# Shaping a minibinder against a ribonuclease HI family protein

The target is a ribonuclease HI family protein from Spirochaetota, possibly one domain of a longer chain. Its site combines an exposed strand edge, a neighbouring helix and the end of the chain. Our binder has 94 residues. All structures and binding changes here are computed predictions, not laboratory measurements.

Target sequence: MYVDGASKGNPGPAGIGIVIYDGDDRLVGKVSAYIGKKTNNQAEYSALLRAIQLALYFKTKTLKIRSDSELVVRQLTGEYQVSNANIKKLYERVMELKKQIPNVKIEHVMRNFNEKADFLAKKAADKKDKIR

Starting binder: DKEEEKAAKKEARKLLKTKARKRRAKAVGVSKEYEKALDKVADKIFEKINKRASKMLLFFLKFDGPFEITLVTGGISYTITLAEDGEVEFEEEQ

The predicted pose of the binder on its target:
């Protein structure tokens, strides 16, 4: 899965984007969803959390998640500490659910390899702003 | 396995309509015309999408907020939109 979160402001109207492939790299689906007012990091964690929840829903045994947020990926690998209270709750939830899936890899990718997920996240955040 | 597909479609159809009506009532109110349109678009959606797509739609229907989801069924991409005001759209892509 490829995931991204975006907000229009820090915090501001936020969205998540998820692009889902099966084990043969075939597109299964795409999601663009508004998640309320969030910081950029909250949006990124929310996208990851949703991807893990989806994998659990389908009883997936092997999950690969790609994110263009180096901070979030390094926090989830243990390379960076999580000190922000708001982010820490999301981090702990992700880590708890991750343990329920036998094989999970969370990888950083460059923004240009995450363009679809980035577009979907921004689309969701922008749609809410335009309604005003 | 058609039984599981029917169950997934039934549950997803029910939740889609419930979520859409709730948003519509909050925004502008639920009219008879809206209800008729909602039933028609729901029928179109669940006529076209398969079991996996229906389960994915059901999963994302549990979120608050507007969303757009594209689901691949038989090599065809279908896009379903649940707007903030309760409008539901269904489009075949390709």
């Amino acid at each position: 899965m490829y995931v991204d979160g975006a907000s229009k402001g820090n915090p501001g109207p936020a969205g998540i984007g998820i692009v889902i492939y099966d084990g043969d790299d075939r597109l299964v689906g795409k999601v663009s969803a508004y998640i309320g007012k969030k910081t950029n990091n909250q949006a990124e964690y929310s996208a990851l959390l949703r991807a893990i929840q989806l994998a659990l829903y389908f009883k997936t045994k092997t999950l690969k998640i790609r994110s263009d947020s180096e901070l979030v990926v390094r926090q989830l690998t243990g390379e960076y500490q999580v000190s922000n209270a708001n982010i820490k709750k999301l981090y702990e939830r992700v880590m708890e659910l991750k343990k329920q899936i036998p094989n999970v890899k969370i990888e950083h990718v460059m923004r240009n390899f995450n363009e679809k997920a980035d577009f979907l996240a921004k689309k969701a955040a922008d749609k809410k702003d335009k309604i005003r | 396995d058609k039984e599981e597909e029917k169950a997934a479609k039934k549950e997803a159809r029910k939740l889609l309509k419930t979520k859409a009506r709730k948003r519509r009532a909050k925004a502008v109110g639920v009219s008879k015309e809206y209800e008729k349109a909602l039933d028609k678009v729901a029928d179109k959606i669940f006529e076209k999408i398969n079991k996996r797509a229906s389960k994915m739609l059901l999963f994302f229907l549990k979120f608050d907020g507007p969303f757009e989801i594209t689901l691949v069924t038989g090599g065809i991409s279908y896009t379903i939109t649940l707007a903030e005001d309760g409008e539901v759209e269904f489009e075949e892509e390709q």

At the outset, the binder's first strand pairs with the target's strand from Val28 to Tyr34, and its third helix lies against the target's Arg50 to Phe58. Each trial alters the running best, initially this starting design.

## 1. Position 66

Is the variant with tyrosine in place of Pro66 predicted to bind less well than the running best? No, about as well, so proline stays. This loop residue keeps its backbone hydrogen bond to the target's Tyr34, while its packing moves from Tyr34 to Ala124 and Lys127. Elsewhere, the binder's Arg52 and Met56 lose the target's Val28 at no evident cost.

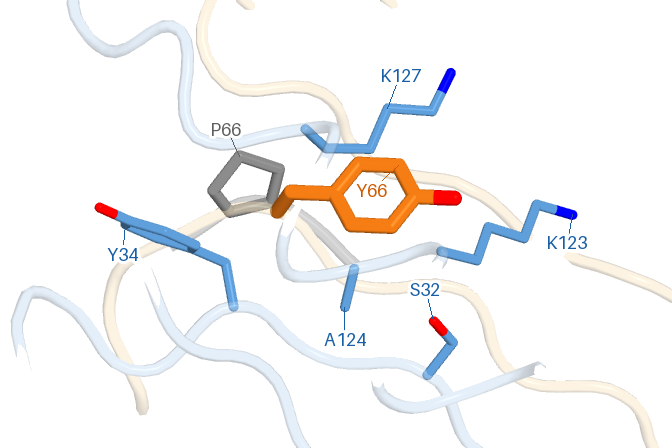
Tyrosine (orange) in place of Pro66 (gray), with the target's Tyr34, Ala124 and Lys127 in blue. The close-ups each come from a single predicted structure, whose polar contacts are dashed; the text counts only contacts that most of the models share.

## 2. Positions 55, 68 and 84

Would tyrosine in place of Lys55, isoleucine in place of Glu68 and proline in place of Glu84 improve our hit? No, the prediction is a setback. Helix position 55 loses its hydrogen bond with the target's Tyr57, strand position 68 its salt bridge to Lys123, and loop position 84 most of its contact with Ile131. We cannot tell which loss matters.

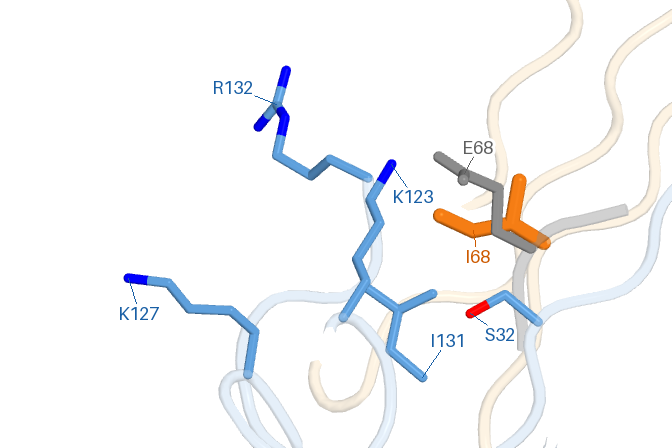
Isoleucine in place of Glu68, near the target's Ser32 and Lys123.

## 3. Position 59

Does isoleucine in place of Phe59 weaken predicted binding? Yes, it does. From the third helix, phenylalanine spans the target's Arg50, Gln53, Leu54 and Tyr57. Isoleucine misses Arg50, and the binder's Lys55 loses its hydrogen bond to Tyr57. A flat ring probably fits this surface better than a short, branched chain.

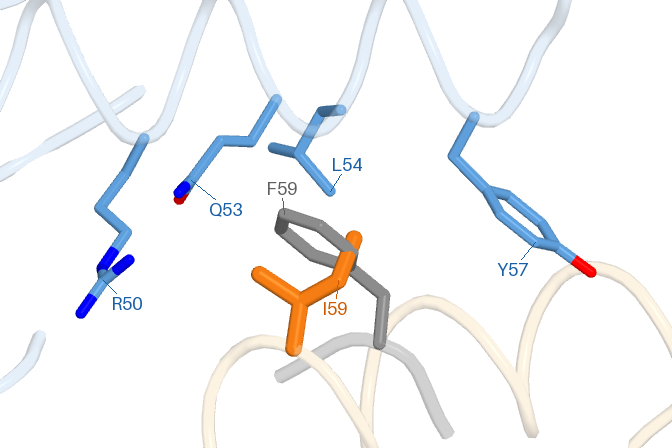
Isoleucine in place of Phe59, with the target's Arg50, Gln53, Leu54 and Tyr57.

## 4. Positions 59 and 63

With tyrosine in place of Phe59 and leucine in place of Phe63, is the binder expected to bind less well? Yes, less well. Tyrosine gains a hydrogen bond to the target's Gln53 but loses Arg50, which leucine still touches from the following loop. A new hydrogen bond need not be a net gain, though either substitution could be responsible.

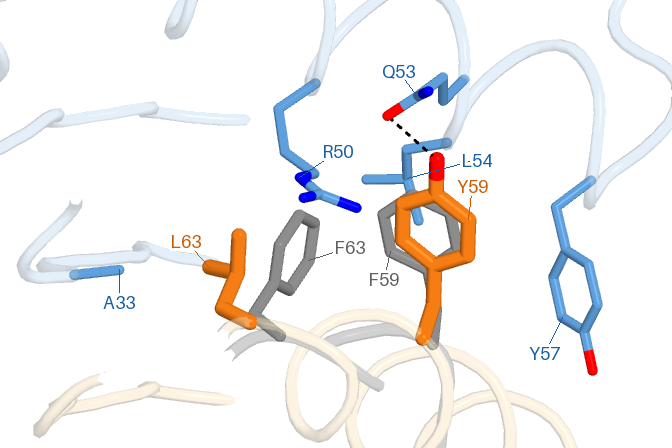
Tyrosine in place of Phe59 and leucine in place of Phe63, near the target's Arg50 and Gln53.

## 5. Positions 62, 63 and 84

Would glutamate in place of Lys62, glycine in place of Phe63 and lysine in place of Glu84 be an improvement? No, they compute as a setback. Helix position 62 has no lasting target contact either way. Glycine scarcely reaches the target's Arg50, and lysine gives up Ile131 to graze Lys128. Lost packing is a plausible cause.

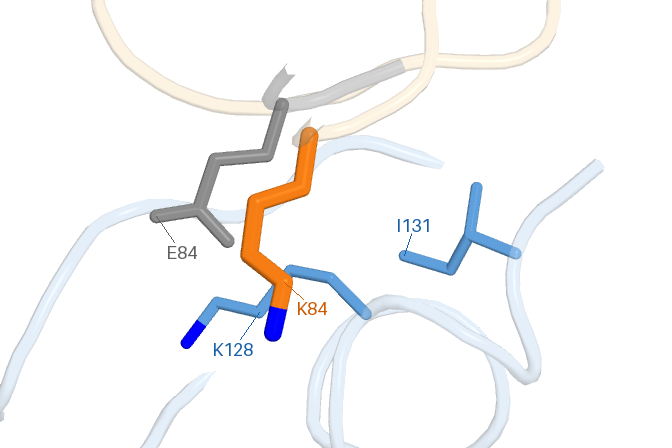
Lysine in place of Glu84, with the target's Lys128 and Ile131.

## 6. Position 66

Does valine in place of Pro66 weaken binding? No, predicted binding looks unaffected, and we keep proline. Valine only brushes the target, but the binder's Gly65 takes over the backbone bond to Tyr34, and Phe67 forms one with Ser32. The pairing seems able to shift and compensate.

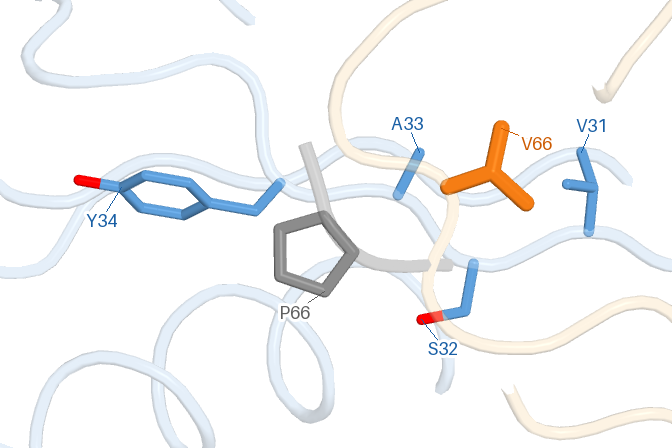
Valine in place of Pro66, beside the target's Val31 to Tyr34.

## 7. Position 58

Is the variant with phenylalanine in place of the binder's Leu58 predicted to bind less well? No, it binds better in the model and becomes the running best. Both side chains on this helix merely skim the target's Tyr57. The binder's Thr81 newly meets the target's Ile131, but the contacts offer no clear explanation.

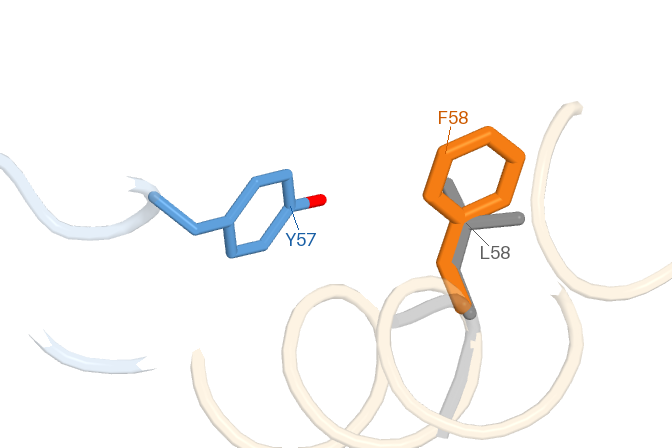
Phenylalanine in place of the binder's Leu58, beside the target's Tyr57.

## 8. Positions 52, 59 and 72

Would alanine in place of Arg52, tryptophan in place of Phe59 and phenylalanine in place of Val72 improve our hit? No, we get a large predicted setback. On the helix, alanine loses the target's Val28 and nearly loses Phe58, while tryptophan misses Arg50. On the strand, the new ring adds contacts with the target's Gly29 and Lys30, which do not rescue the combination.

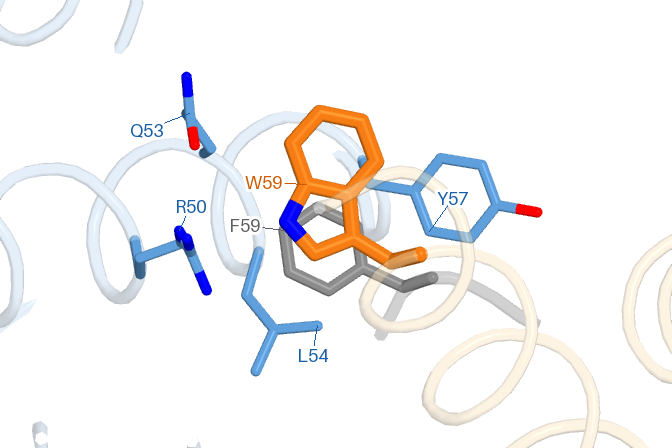
Tryptophan in place of Phe59, with the target's Arg50, Gln53, Leu54 and Tyr57.

## 9. Positions 55 and 83

Do arginine in place of Lys55 and lysine in place of Ala83 weaken predicted binding? No, they strengthen it, and both carry forward. Arginine still packs against the target's Tyr57 and Phe58, and now offers its side chain to Tyr57's backbone for a hydrogen bond. On the second strand, position 83 loses its hold on the target's Ile131 and Arg132. Arginine's long reach may help, but neither substitution is tested alone.

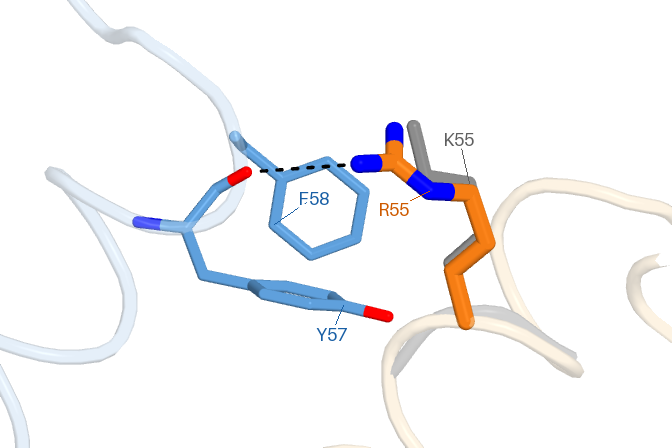
Arginine in place of Lys55, against the target's Tyr57 and Phe58.

## 10. Positions 1, 28 and 81

With serine in place of Asp1, lysine in place of the binder's Val28 and isoleucine in place of Thr81, is weaker binding expected? No, stronger, and this becomes the running best. The first two, at the chain's start and in the first helix, make no sustained target contact. Isoleucine, on the second strand, settles against the target's Lys130 and Ile131, where threonine had no steady hold. Nonpolar packing is a plausible contributor, though all three share the result.

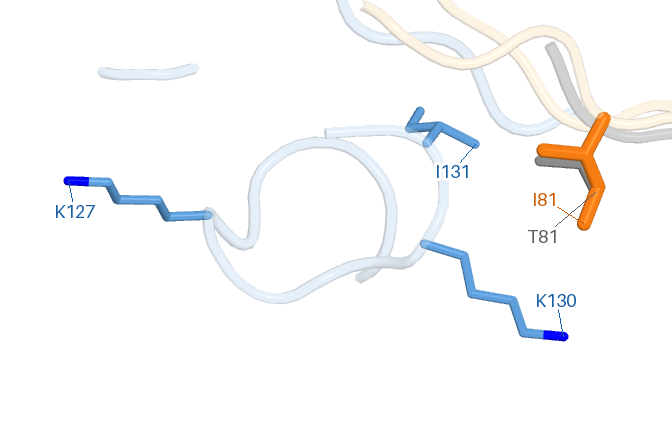
Isoleucine in place of Thr81, near the target's Lys130 and Ile131.

## 11. Positions 52 and 83

Would valine in place of Arg52 and leucine in place of Lys83 improve on the running best? No, the computed setback is large. Valine keeps the target's Phe58 but loses Val28. In the running best, the binder's Lys83 now lies against the target's Lys130 and Ile131; leucine retains only Ile131. Long charged side chains may be serving as packing surfaces here.

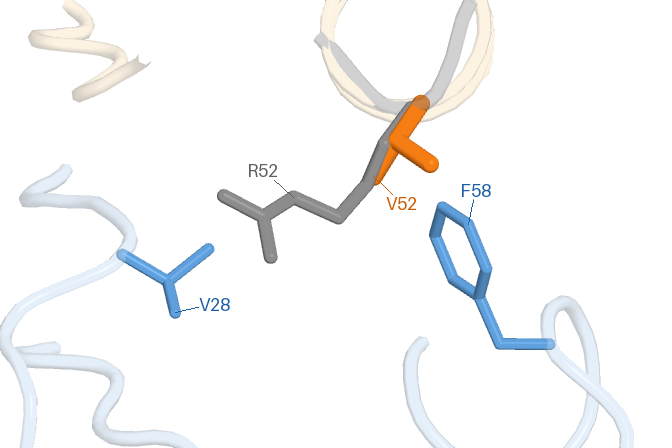
Valine in place of Arg52, with the target's Val28 and Phe58.

## 12. Position 69

Does glycine in place of Ile69 weaken predicted binding? Yes, severely. Isoleucine rests on the target's Val31 from the middle of the paired strand; with glycine, the binder cannot be placed reliably. Glycine removes a hydrophobic side chain and favors strands poorly, so both packing and fold may suffer.

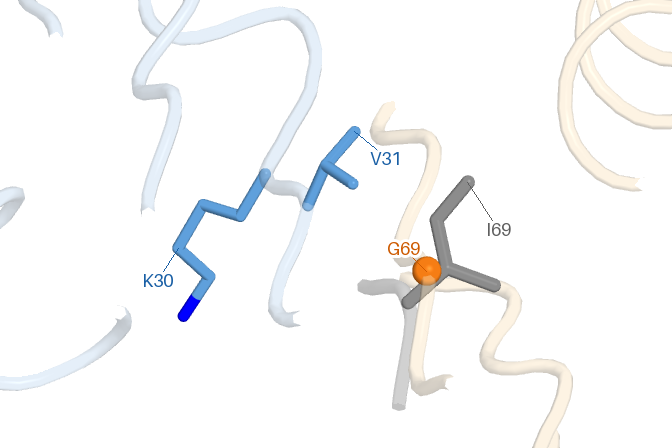
Glycine in place of Ile69, with the target's Lys30 and Val31.

## 13. Positions 68 and 84

Is the variant with serine in place of Glu68 and aspartate in place of Glu84 predicted to bind less well? No, about as well, and the running best stands. Serine keeps the backbone bond to the target's Ser32 but loses the Lys123 salt bridge. Aspartate gives up glutamate's current contacts with the target's Ile131 and Arg132. Apparently these interactions are dispensable here.

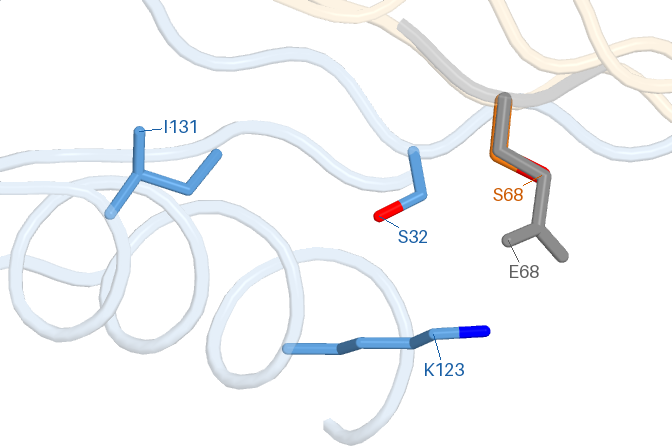
Serine in place of Glu68, near the target's Ser32 and Lys123.

## 14. Position 59

Would histidine in place of Phe59 improve our hit? No, it brings a large predicted setback. Histidine keeps the target's Gln53 and Leu54 but loses Arg50 and Tyr57. Its smaller, more polar ring probably covers this patch poorly.

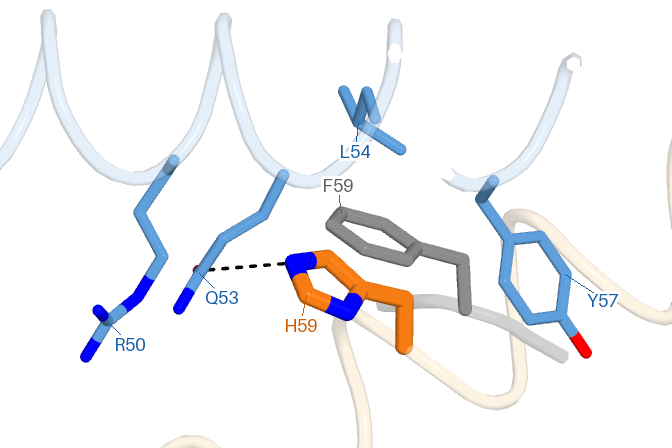
Histidine in place of Phe59, with the target's Arg50, Gln53, Leu54 and Tyr57.

## 15. Positions 52, 63 and 67

Do glycine in place of Arg52, alanine in place of Phe63 and tyrosine in place of Phe67 weaken predicted binding? Yes, greatly. Glycine loses the target's Val28 and most contact with Phe58, while alanine loses Gln53 and hardly meets Arg50. On the strand, tyrosine trades packing on the target's Ala33 for a backbone bond to Ser32. Glycine may also loosen the helix.

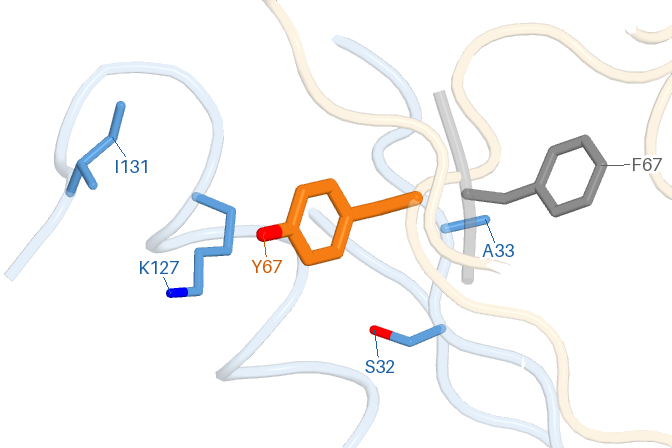
Tyrosine in place of Phe67, near the target's Ser32 and Ala33.

## 16. Positions 52, 68 and 84

With proline in place of Arg52, histidine in place of Glu68 and valine in place of Glu84, is the binder expected to bind less well? Yes, far less well. Proline only grazes the target's Phe58 and may distort the helix. Histidine swaps the salt bridge to the target's Lys123 for a hydrogen bond and packing, and valine leaves Ile131 and Arg132 for Lys130. The blame cannot be divided.

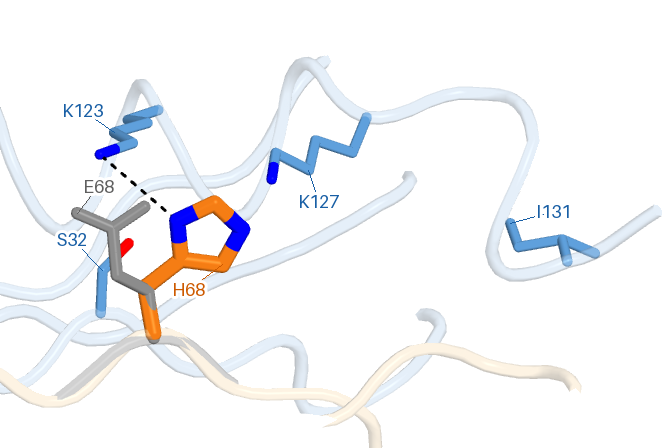
Histidine in place of Glu68, with the target's Ser32, Lys123 and Lys127.

## 17. Position 68

Would aspartate in place of Glu68 be an improvement? No, it computes as a large setback. Aspartate keeps the salt bridge to the target's Lys123 and adds another to Lys127, but the binder's Ile81, Lys83 and Glu84 each lose a contact with the target's Lys130 or Ile131. Since the similarly short serine is tolerated, length alone is an unlikely explanation. Perhaps the new charge pairing displaces the target's tail.

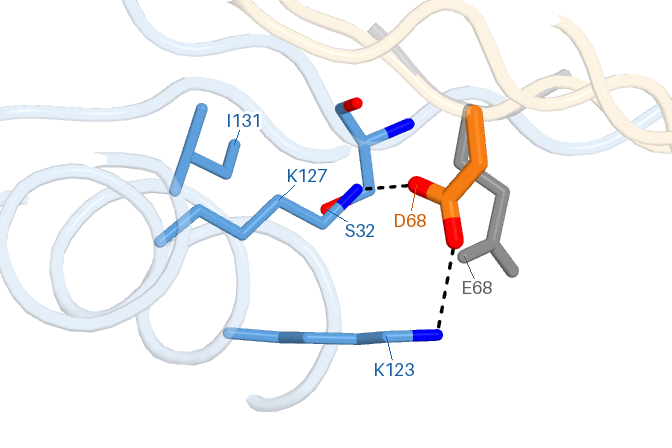
Aspartate in place of Glu68, with the target's Lys123, Lys127 and Ile131.

## 18. Positions 52 and 68

Do isoleucine in place of Arg52 and phenylalanine in place of Glu68 weaken predicted binding? Yes, by a wide margin. Isoleucine loses the target's Val28 and scarcely meets Phe58. Phenylalanine lies against the target's Ser32, Lys123, Ala124 and Lys127, but forfeits both the salt bridge and the backbone bond to Ser32, suggesting disturbed strand pairing.

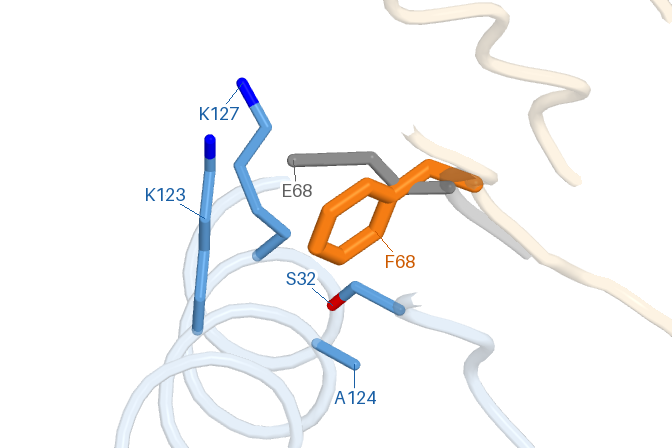
Phenylalanine in place of Glu68, with the old binder laid onto the new pose, near the target's Ser32, Lys123, Ala124 and Lys127.

## What this target wants

The overall best comes from trial 10 and carries Ser1, Lys28, Arg55, Phe58, Ile81 and Lys83. It is predicted to bind far better than the starting design, with a confidently modelled interface.

Final binder: SKEEEKAAKKEARKLLKTKARKRRAKAKGVSKEYEKALDKVADKIFEKINKRASRMLFFFLKFDGPFEITLVTGGISYTIILKEDGEVEFEEEQ

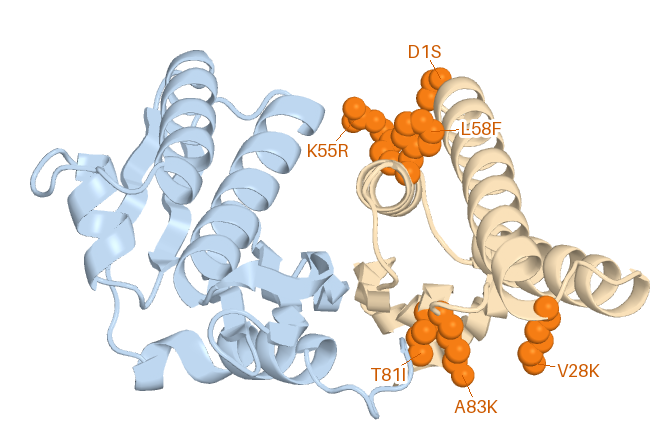
The final complex, with the target pale blue, the binder pale orange and side chains that differ from the start as orange spheres.

The predictions favor a binder strand that pairs with the target's Val28 to Tyr34, with hydrophobic Ile69 over the target's Val31. On the helix, they favor the binder's Phe59 across the target's Arg50 to Tyr57, with Phe58, Phe63 and the long side chains of Arg52 and Arg55 nearby. Every replacement of Arg52 fares far worse, though always alongside other substitutions. Against the target's Lys130 and Ile131, the favored design places nonpolar Ile81 and the long chain of Lys83.

Position 66 appears tolerant, and position 68 accepts glutamate or, in the one combination tried, serine. The predictions argue against glycine at 69, aspartate at 68, isoleucine or histidine at 59, and assuming that an extra salt bridge or a bigger ring must help.